What a binder needs to hold a DUF6948 domain

The target is the DUF6948 domain-containing protein from Fibrobacter.

Target sequence: MENEKKNAVYVICRGYYCGVHAGYIKEREGNHVVLNEARRLWKWKAAKGISLSEVAKYGIDASGSRVCTKCGEIWLGDVYEVIPCTGAARKTIEEAADADVG

Starting antibody, VH and VL: VH: EVQLVESGGGLVQPKGSLKLSCAASGFTFSKYPMNWVRQAPGKGLEWVARINTYRGRYVTYYADSVKDRFTISRDDSQSMLYLQMNNLKTEDTAMYYCVRMGGRYWGQGTSVTVSS VL: DIQMTQSPASLSASVGETVTITCRASGNIGIFLAWFQQKQGKSPQLLVYNAANLADGVPSRFSGSGSGTQYSLKINSLQPEDFGSYYCQHKYSNLPTFGGGTKLEIK

A model of the two together, with the target as the first chain:
């Protein structure tokens, strides 16, 4: 538990069908990724810039983004892009309010 | 308990065919990509093939050494993984292991010997 | 395709010593590297995943490190049960190749 936390890398994953998720990478084998403490970025706007790479570097603009409720573990089967996040970017995503659940 | 049990190995002549099976239990088989890994006698491990989970179809990947000769497939309803091996060569002689994504669970292996 | 170069190919060490085994990837694989132990006549067992995370049940004398293209497995205070073969494998791409292996003999 403690060891896993110390070595965890927070990433943004983009998949063709599964969309965009952020979370701590637990496992990867090619296009299959398992994330812990994952949040779907239903809509994302970079804090600076326009790309998902800039989201990973600078974080999200919370007012222009819709971040879904955290799930403990998600299995993603069609990930094409895995982008490590800075600590600052991670905080913007983790601290974002849950998008409307309706 | 997670178990993977390979079968179907044996002695076969060059250019022959053989089909390996792996019976899985103790986990939801359909949620996991599955791999075959082989080890020639006295040699290292060689990844052979992977089959992903169902997403409208099963996507497969092969090592160059076996491409176009081997076919990986799965039956999620029976929790079975397969490896059809055609046009076998002496260099295909190895212990063949069934391996679940992540590498935490390996079967005991099934031995294939390709010899004239 | 990413090639994994593992060294040394073989290693002899005494009980109680510390040994280090290395892997080099021909391209950047990030943290997506695993280490396996294989004892004579047995199936491989996972030791380390994501470069530095110990699998459940693996003794703390094992540790993994590295990122990018350079990785190490360190075994502190070598025990008799640690002899066998060790393999790295990347899981970065859809062609997850193994290193050539290291045979560890305890002497």
């Amino acid at each position: 538990m403690e060891n896993e936390k110390k070595n965890a890398v927070y990433v943004i994953c983009r998949g063709y069908y599964c969309g965009v998720h952020a979370g701590y990478i637990k496992e990867r084998e090619g296009n299959h990724v398992v994330l812990n403490e994952a949040r779907r970025l239903w809509k994302w706007k970079a804090a600076k810039g326009i790309s998902l790479s800039e989201v990973a570097k600078y974080g999200i603009d919370a007012s222009g983004s819709r971040v879904c409720t955290k799930c403990g573990e998600i299995w993603l089967g069609d990930v094409y892009e895995v982008i490590p996040c800075t600590g600052a970017a991670r905080k913007t995503i983790e601290e974002a309010a849950d998008a409307d659940v309706g | 308990e997670v178990q993977l049990v390979e079968s179907g190995g044996g002695l076969v002549q060059p250019k022959g065919s053989l089909k390996l099976s792996c019976a899985a239990s103790g986990f939801t088989f359909s949620k996991y990509p599955m791999n075959w890994v082989r080890q020639a006698p006295g040699k290292g491990l060689e990844w052979v093939a992977r089959i992903n989970t169902y997403r409208g179809r099963y996507v497969t990947y092969y090592a160059d050494s076996v491409k176009d000769r081997f076919t990986i497939s799965r039956d999620d309803s029976q929790s079975m993984l397969y490896l059809q091996m055609n046009n076998l060569k002496t260099e295909d002689t190895a212990m063949y292991y069934c391996v679940r994504m992540g590498g935490r669970y390996w079967g005991q292996g099934t031995s294939v010997t390709v010899s004239s | 395709d990413i090639q994994m170069t593992q060294s040394p190919a073989s290693l002899s060490a005494s009980v109680g010593e510390t040994v280090t085994i290395t892997c080099r990837a021909s391209g950047n694989i990030g943290i997506f590297l695993a280490w396996f132990q294989q004892k004579q006549g047995k199936s491989p067992q996972l030791l380390v995943y994501n470069a530095a995370n110990l699998a459940d049940g693996v003794p703390s004398r094992f540790s993994g490190s590295g990122s990018g293209t350079q990785y190490s497995l360190k075994i502190n205070s070598l025990q008799p049960e640690d002899f066998g073969s060790y393999y790295c494998q990347h899981k970065y791409s859809n062609l997850p190749t193994f290193g050539g292996g290291t045979k560890l003999e305890i002497k």

Every structure and every binding outcome below is computed, and none has been measured. Residues are numbered sequentially along each chain.

Q: In the starting antibody, VH Pro33 in CDR-H1 lies against target His32. VL Tyr92 in CDR-L3 packs on target Arg28 and also bonds to it through its backbone. Would the VH P33E / VL Y92T mutant bind the target weaker than the parent sequence, or stronger?

A: Much weaker, according to the prediction. The parent sequence stays as it is. The model finds no reliable placement for either new side chain, so there are no new contacts to read. One plausible reason is that Glu33 puts a negative charge near target Glu29, but losing the Tyr92 ring could matter as much, and the two swaps are not separated.

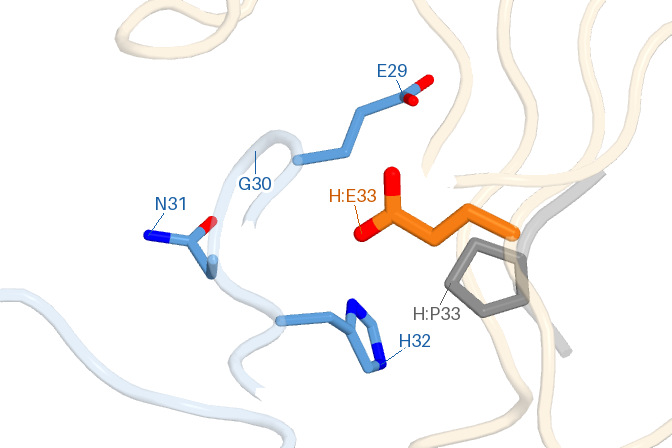
Close-up of VH P33E with target Glu29, Gly30, Asn31 and His32; the old side chain is gray, the new one orange and the target's residues blue. The close-ups each come from a single predicted structure, whose polar contacts are dashed; the text counts only contacts that most of the models share.

Q: VL Tyr49 is a framework residue beside CDR-L2, and its side chain hydrogen-bonds to target Glu4. Would the binder bind better or worse after VL Y49N?

A: Better, by prediction, and the swap joins the parent sequence. Asn49 hydrogen-bonds to the backbone of target Lys26 and to the side chain of Glu27. Nearby, VL Asn53 and Asp56 gain bonds to the backbone of target Glu4 and Asn3, while VL Lys91 loses its salt bridge with Glu29 and VL Asn50 its bond to Lys26. A small polar side chain probably suits this polar patch better than a bulky ring.

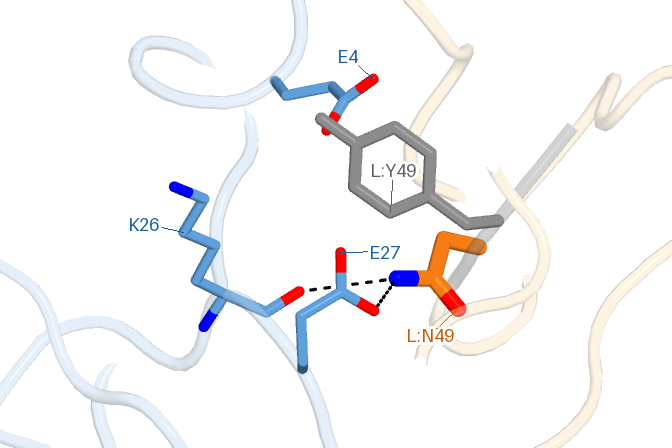
Close-up of VL Y49N with target Glu4, Lys26 and Glu27.

Q: The same position can also take a large aromatic. Asn49 now bonds to the Lys26 backbone and to Glu27 on the target. Would VL N49W strengthen how the binder grips the target?

A: No, the predicted grip is weaker, and Asn49 stays. Trp49 packs on target Lys26 but makes neither of the old hydrogen bonds. VH Arg50 also loses its bond to the backbone of Glu29, and VL Asn53 its packing on Glu4, though VH Tyr61 gains a bond to Asn31. The likely reason is that the large indole cannot replace the polar contacts of Asn49.

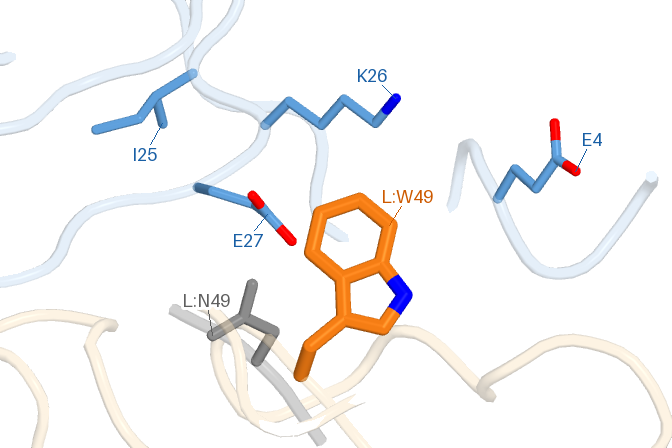
Close-up of VL N49W with target Glu4, Ile25, Lys26 and Glu27.

Q: VL Asn53, in CDR-L2, hydrogen-bonds to the backbone of target Glu4 and packs on Glu4 and Asn7. Would the VL N53T mutant bind the target weaker than the parent sequence, or stronger?

A: Probably neither; the two are predicted to be roughly equal, and the parent sequence keeps Asn53. Thr53 makes only slight contact with target Glu4, Asn7 and Ala8, and the hydrogen bond is gone. The contacts alone would suggest a loss, so they do not explain why the prediction holds steady.

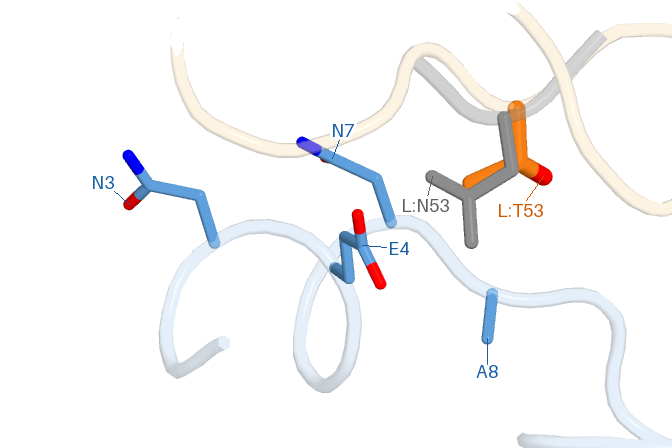
Close-up of VL N53T with target Asn3, Glu4, Asn7 and Ala8.

Q: VL Asn94, in CDR-L3, hydrogen-bonds to target Asn31. Asp has nearly the same size but carries a negative charge. Would the binder bind better or worse after VL N94D?

A: Neither; predicted binding is similar, and Asn94 is kept. Asp94 only grazes target Glu29, Gly30 and Asn31, without the old bond. Elsewhere, VL Asp56 gains a hydrogen bond to the backbone of Glu4. That gain may offset the loss, but the contacts do not settle it.

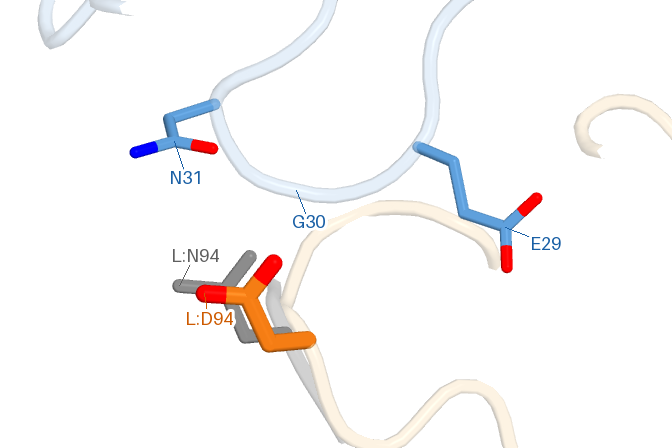
Close-up of VL N94D with target Glu29, Gly30 and Asn31.

Q: Two neighbors in CDR-L1 change together. VL Gly30 has no lasting contact with the target, while VL Ile31 packs on target Val9. Would VL G30Q / I31F strengthen how the binder grips the target?

A: Yes, predicted binding is stronger, and both swaps join the parent sequence. Gln30 hydrogen-bonds to target Arg28 and to the backbone of Val82. Phe31 keeps Val9 and adds Pro84. VL Asp56 loses its bond to the backbone of Asn3. The gain probably reflects new polar contacts plus a wider nonpolar surface, but the pair was tried together, so neither swap can claim the credit.

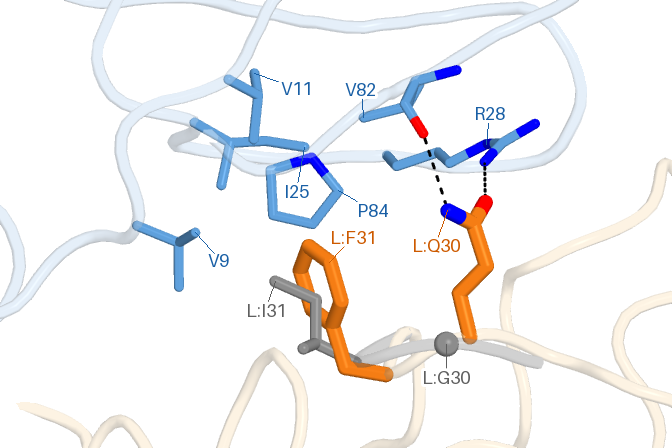
Close-up of VL G30Q / I31F with target Val9, Val11, Ile25, Arg28, Val82 and Pro84.

Q: Next to them, VL Phe32 packs on target Ile25, Arg28 and Val82. Would the VL F32W mutant bind the target weaker than the parent sequence, or stronger?

A: Much weaker, most likely, on the model's account. Phe32 remains. Trp32 still packs on the same three target residues, so the trouble seems to lie around it: VL Gln30 loses its bonds to Arg28 and Val82, and VL Asn49 loses Glu27. Two hydrogen bonds appear elsewhere, from VH Thr53 to His32 and from the VL Tyr92 backbone to Arg28. The larger ring may be too big for this spot and disturb its neighbors.

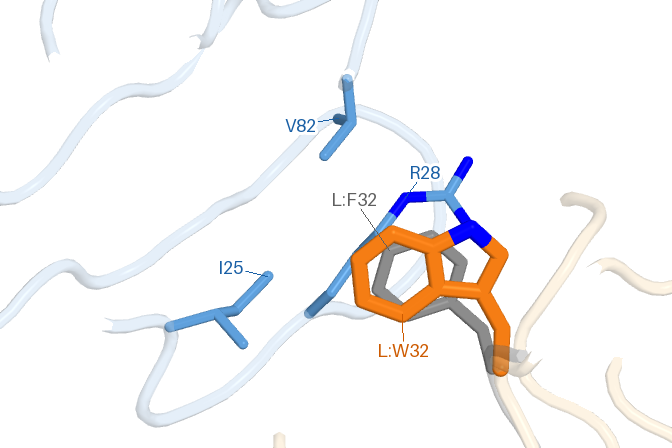
Close-up of VL F32W with target Ile25, Arg28 and Val82.

Q: VH Met101, in CDR-H3, packs on target Glu27, Arg28, Glu29 and His32. VL Asn49 holds the Lys26 backbone and Glu27. Would the binder bind better or worse after VH M101R / VL N49Y, which restores the starting Tyr49?

A: Worse, apparently, in the prediction, so neither swap is kept. Arg101 does form a salt bridge with target Glu27 and a hydrogen bond with His32, and it packs on Glu29. Tyr49, however, only skims Glu4 and Lys26, and VL Asn53 loses its contacts with Glu4. Losing the polar contacts of Asn49 may outweigh the new charge pairing, though the pair leaves the share of each swap open.

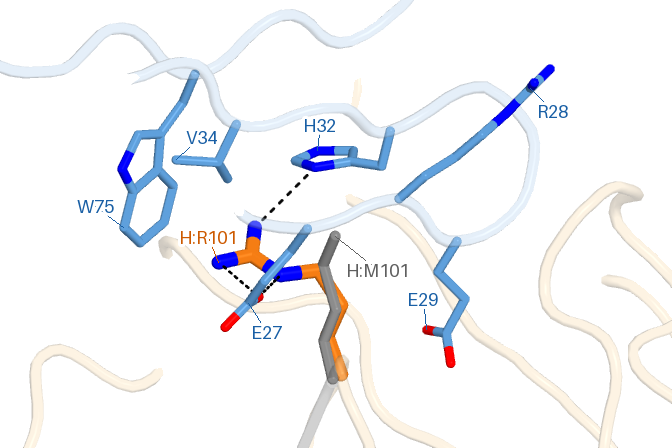
Close-up of VH M101R with target Glu27, Arg28, Glu29, His32, Val34 and Trp75.

Q: VL Gln30 bonds to target Arg28 and to the backbone of Val82. Asn offers the same amide on a shorter side chain. Would VL Q30N strengthen how the binder grips the target?

A: No, it is predicted to weaken the grip greatly, and Gln30 stays. Asn30 keeps the bond to the Val82 backbone but loses Arg28. VL Lys91 also stops packing on Glu29, and VL Tyr92 on Arg28. The shorter side chain probably reaches less well, yet the drop is larger than these contacts readily explain.

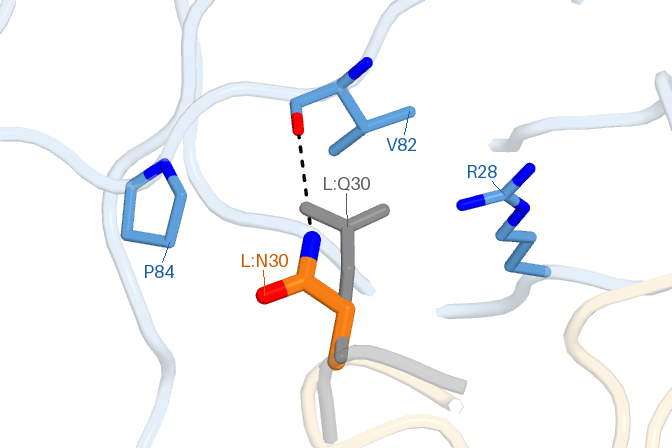
Close-up of VL Q30N with target Arg28, Val82 and Pro84.

Q: VH Arg50, in CDR-H2, packs on target Glu29 and bonds to its backbone. VL Asp56, in CDR-L2, packs on Met1 and bonds to its backbone, but sits close to the like charge of Glu4. Would the VH R50A / VL D56M mutant bind the target weaker than the parent sequence, or stronger?

A: Probably neither; the prediction puts them about level, and the parent sequence is unchanged. Ala50 scarcely meets Glu29, while Met56 still packs on Met1. VL Lys91 loses its packing on Glu29. Removing the like charge near Glu4 may offset what Arg50 gave up, but the paired swaps cannot show that.

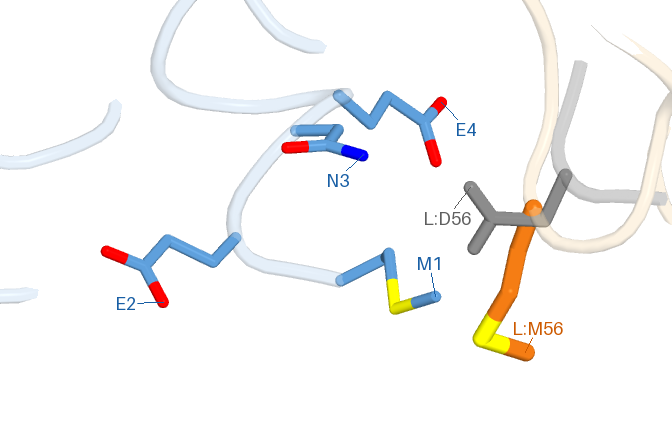
Close-up of VL D56M with target Met1, Glu2, Asn3 and Glu4.

Q: Gln30 of VL, bonded to target Arg28 and the Val82 backbone, can also become a charged residue. VL Ala55, in CDR-L2, makes only slight contact with target Glu4. Would the binder bind better or worse after VL Q30R / A55L?

A: Far worse, by prediction, and both old residues stay. The model gives no dependable position for either new side chain, so no contacts can be compared. Arg30 would bring a positive charge close to target Arg28, which may repel it, but the added bulk of Leu55 could also be at fault.

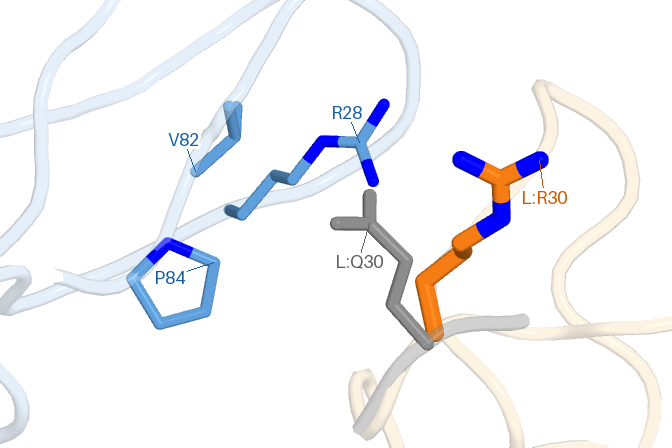
Close-up of VL Q30R with target Arg28, Val82 and Pro84.

Q: What if VL position 49 has no side chain at all? Asn49 bonds to the Lys26 backbone and to Glu27 on the target. Would VL N49G strengthen how the binder grips the target?

A: No, predicted binding is weaker, and Asn49 stays. Gly49 makes no lasting contact. VH Arg104 also loses a salt bridge with target Glu4, and VL Asn53 loses its bond and packing there. The simplest inference is that the polar side chain of Asn49 is doing useful work.

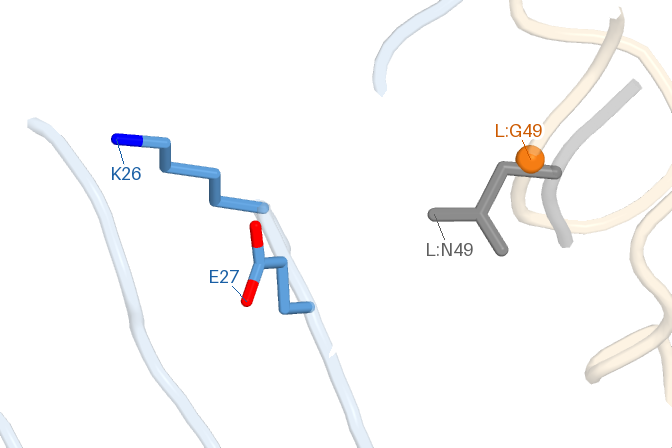
Close-up of VL N49G with target Lys26 and Glu27.

Q: VH Tyr54, in CDR-H2, has no lasting contact with the target. Phe is the same ring without the hydroxyl. Would the VH Y54F mutant bind the target weaker than the parent sequence, or stronger?

A: Stronger, most likely, by the model's estimate, and Phe54 enters the parent sequence. It packs on target Tyr17, Gly77 and Asp78, and VL Lys91 gains a salt bridge with Glu27. The less polar ring may settle more readily against Tyr17.

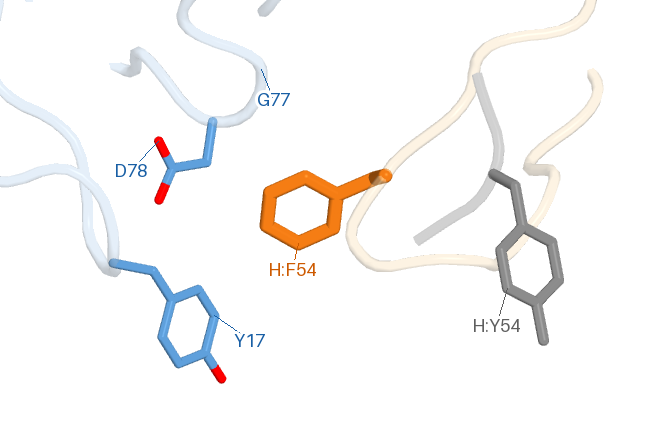
Close-up of VH Y54F with target Tyr17, Gly77 and Asp78, the old binder laid onto the new pose.

Q: VL Phe32 packs on target Ile25, Arg28 and Val82. Ile is also nonpolar, but smaller and without a ring. Would the binder bind better or worse after VL F32I?

A: Much worse, the prediction says, and Phe32 stays. Ile32 packs only on Arg28, losing Ile25 and Val82. VL Gln30 loses its bond to Arg28, although the backbone of VL Tyr92 gains one there. The smaller side chain probably leaves this nonpolar spot underfilled.

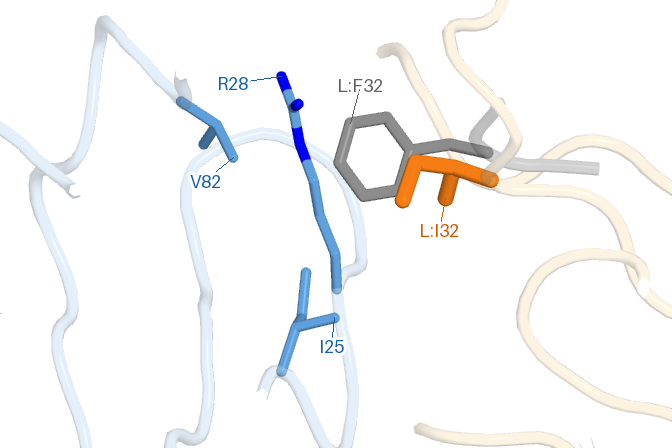
Close-up of VL F32I with target Ile25, Arg28 and Val82.

Q: VH Tyr32, in CDR-H1, packs on target Trp75. Would VH Y32W strengthen how the binder grips the target?

A: Yes, predicted binding is stronger, and Trp32 joins the parent sequence. It keeps Trp75 and adds Glu27 and Val34. VL Asp56 gains a bond to the backbone of Glu4, while VH Met101 loses its packing on Arg28 and VL Gln30 its bond there. The larger aromatic surface probably accounts for the gain.

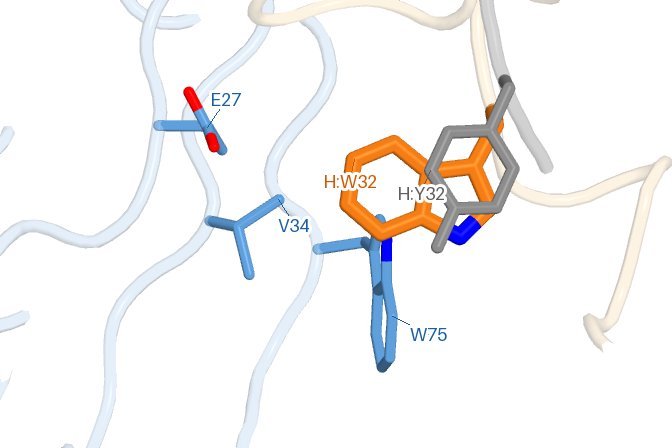
Close-up of VH Y32W with target Glu27, Val34 and Trp75.

Q: VL Leu54, in CDR-L2, only just reaches target Glu4. Would the VL L54I mutant bind the target weaker than the parent sequence, or stronger?

A: Probably neither; they are predicted to be roughly equal, and Leu54 stays. Ile54 has the same slight contact with Glu4. Two nonpolar side chains of equal size at the edge of the interface give little reason for a change.

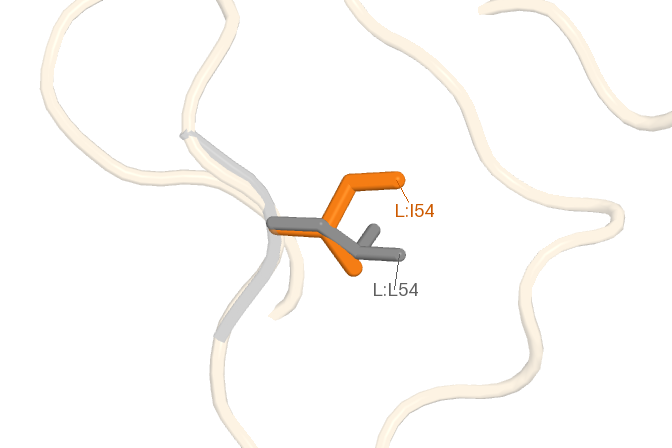
Close-up of VL L54I, with no target residue close enough to be drawn.

The best design overall is therefore the parent sequence with VH Y32W / Y54F and VL G30Q / I31F / Y49N. It is predicted to bind far better than the starting antibody.

Final antibody, VH and VL: VH: EVQLVESGGGLVQPKGSLKLSCAASGFTFSKWPMNWVRQAPGKGLEWVARINTFRGRYVTYYADSVKDRFTISRDDSQSMLYLQMNNLKTEDTAMYYCVRMGGRYWGQGTSVTVSS VL: DIQMTQSPASLSASVGETVTITCRASGNIQFFLAWFQQKQGKSPQLLVNNAANLADGVPSRFSGSGSGTQYSLKINSLQPEDFGSYYCQHKYSNLPTFGGGTKLEIK

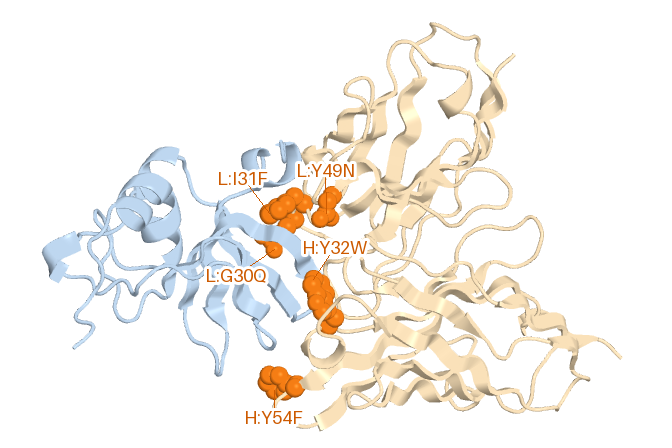
The whole final complex, target pale blue and binder pale orange, with the side chains that differ from the start as orange spheres.

Q: What does this target want from a binder?

A: The predictions favor aromatic side chains over its nonpolar patches. At VH 32, Trp is favored over Tyr against target Trp75 and Val34; at VH 54, Phe is favored over Tyr beside Tyr17. VL 32 is strict: Phe suits Ile25, Arg28 and Val82, while both the larger Trp and the smaller Ile are predicted to cost a great deal.

Polar spots want polar side chains that fit. At VL 49, Asn is favored over Trp and Gly, and over Tyr, though Tyr's return came with another swap. At VL 30, Gln is favored over the shorter Asn; Arg also looks poor, but was tried only with A55L. Gln30 and Phe31 arrived together, so their separate worth is unknown.

The acidic residues Glu4, Glu27 and Glu29 attract VH Arg50, VH Arg104 and VL Lys91 in the final model. Still, added positive charge is no sure gain, as VH M101R / VL N49Y shows, and R50A paired with D56M costs nothing clear. It seems prudent to avoid new negative charge at VH 33 and loss of the VL Tyr92 ring, although only the pair was tested. VL 53, 54 and 94 tolerate the single swaps tried there, so they look like places for modest variation rather than large gains.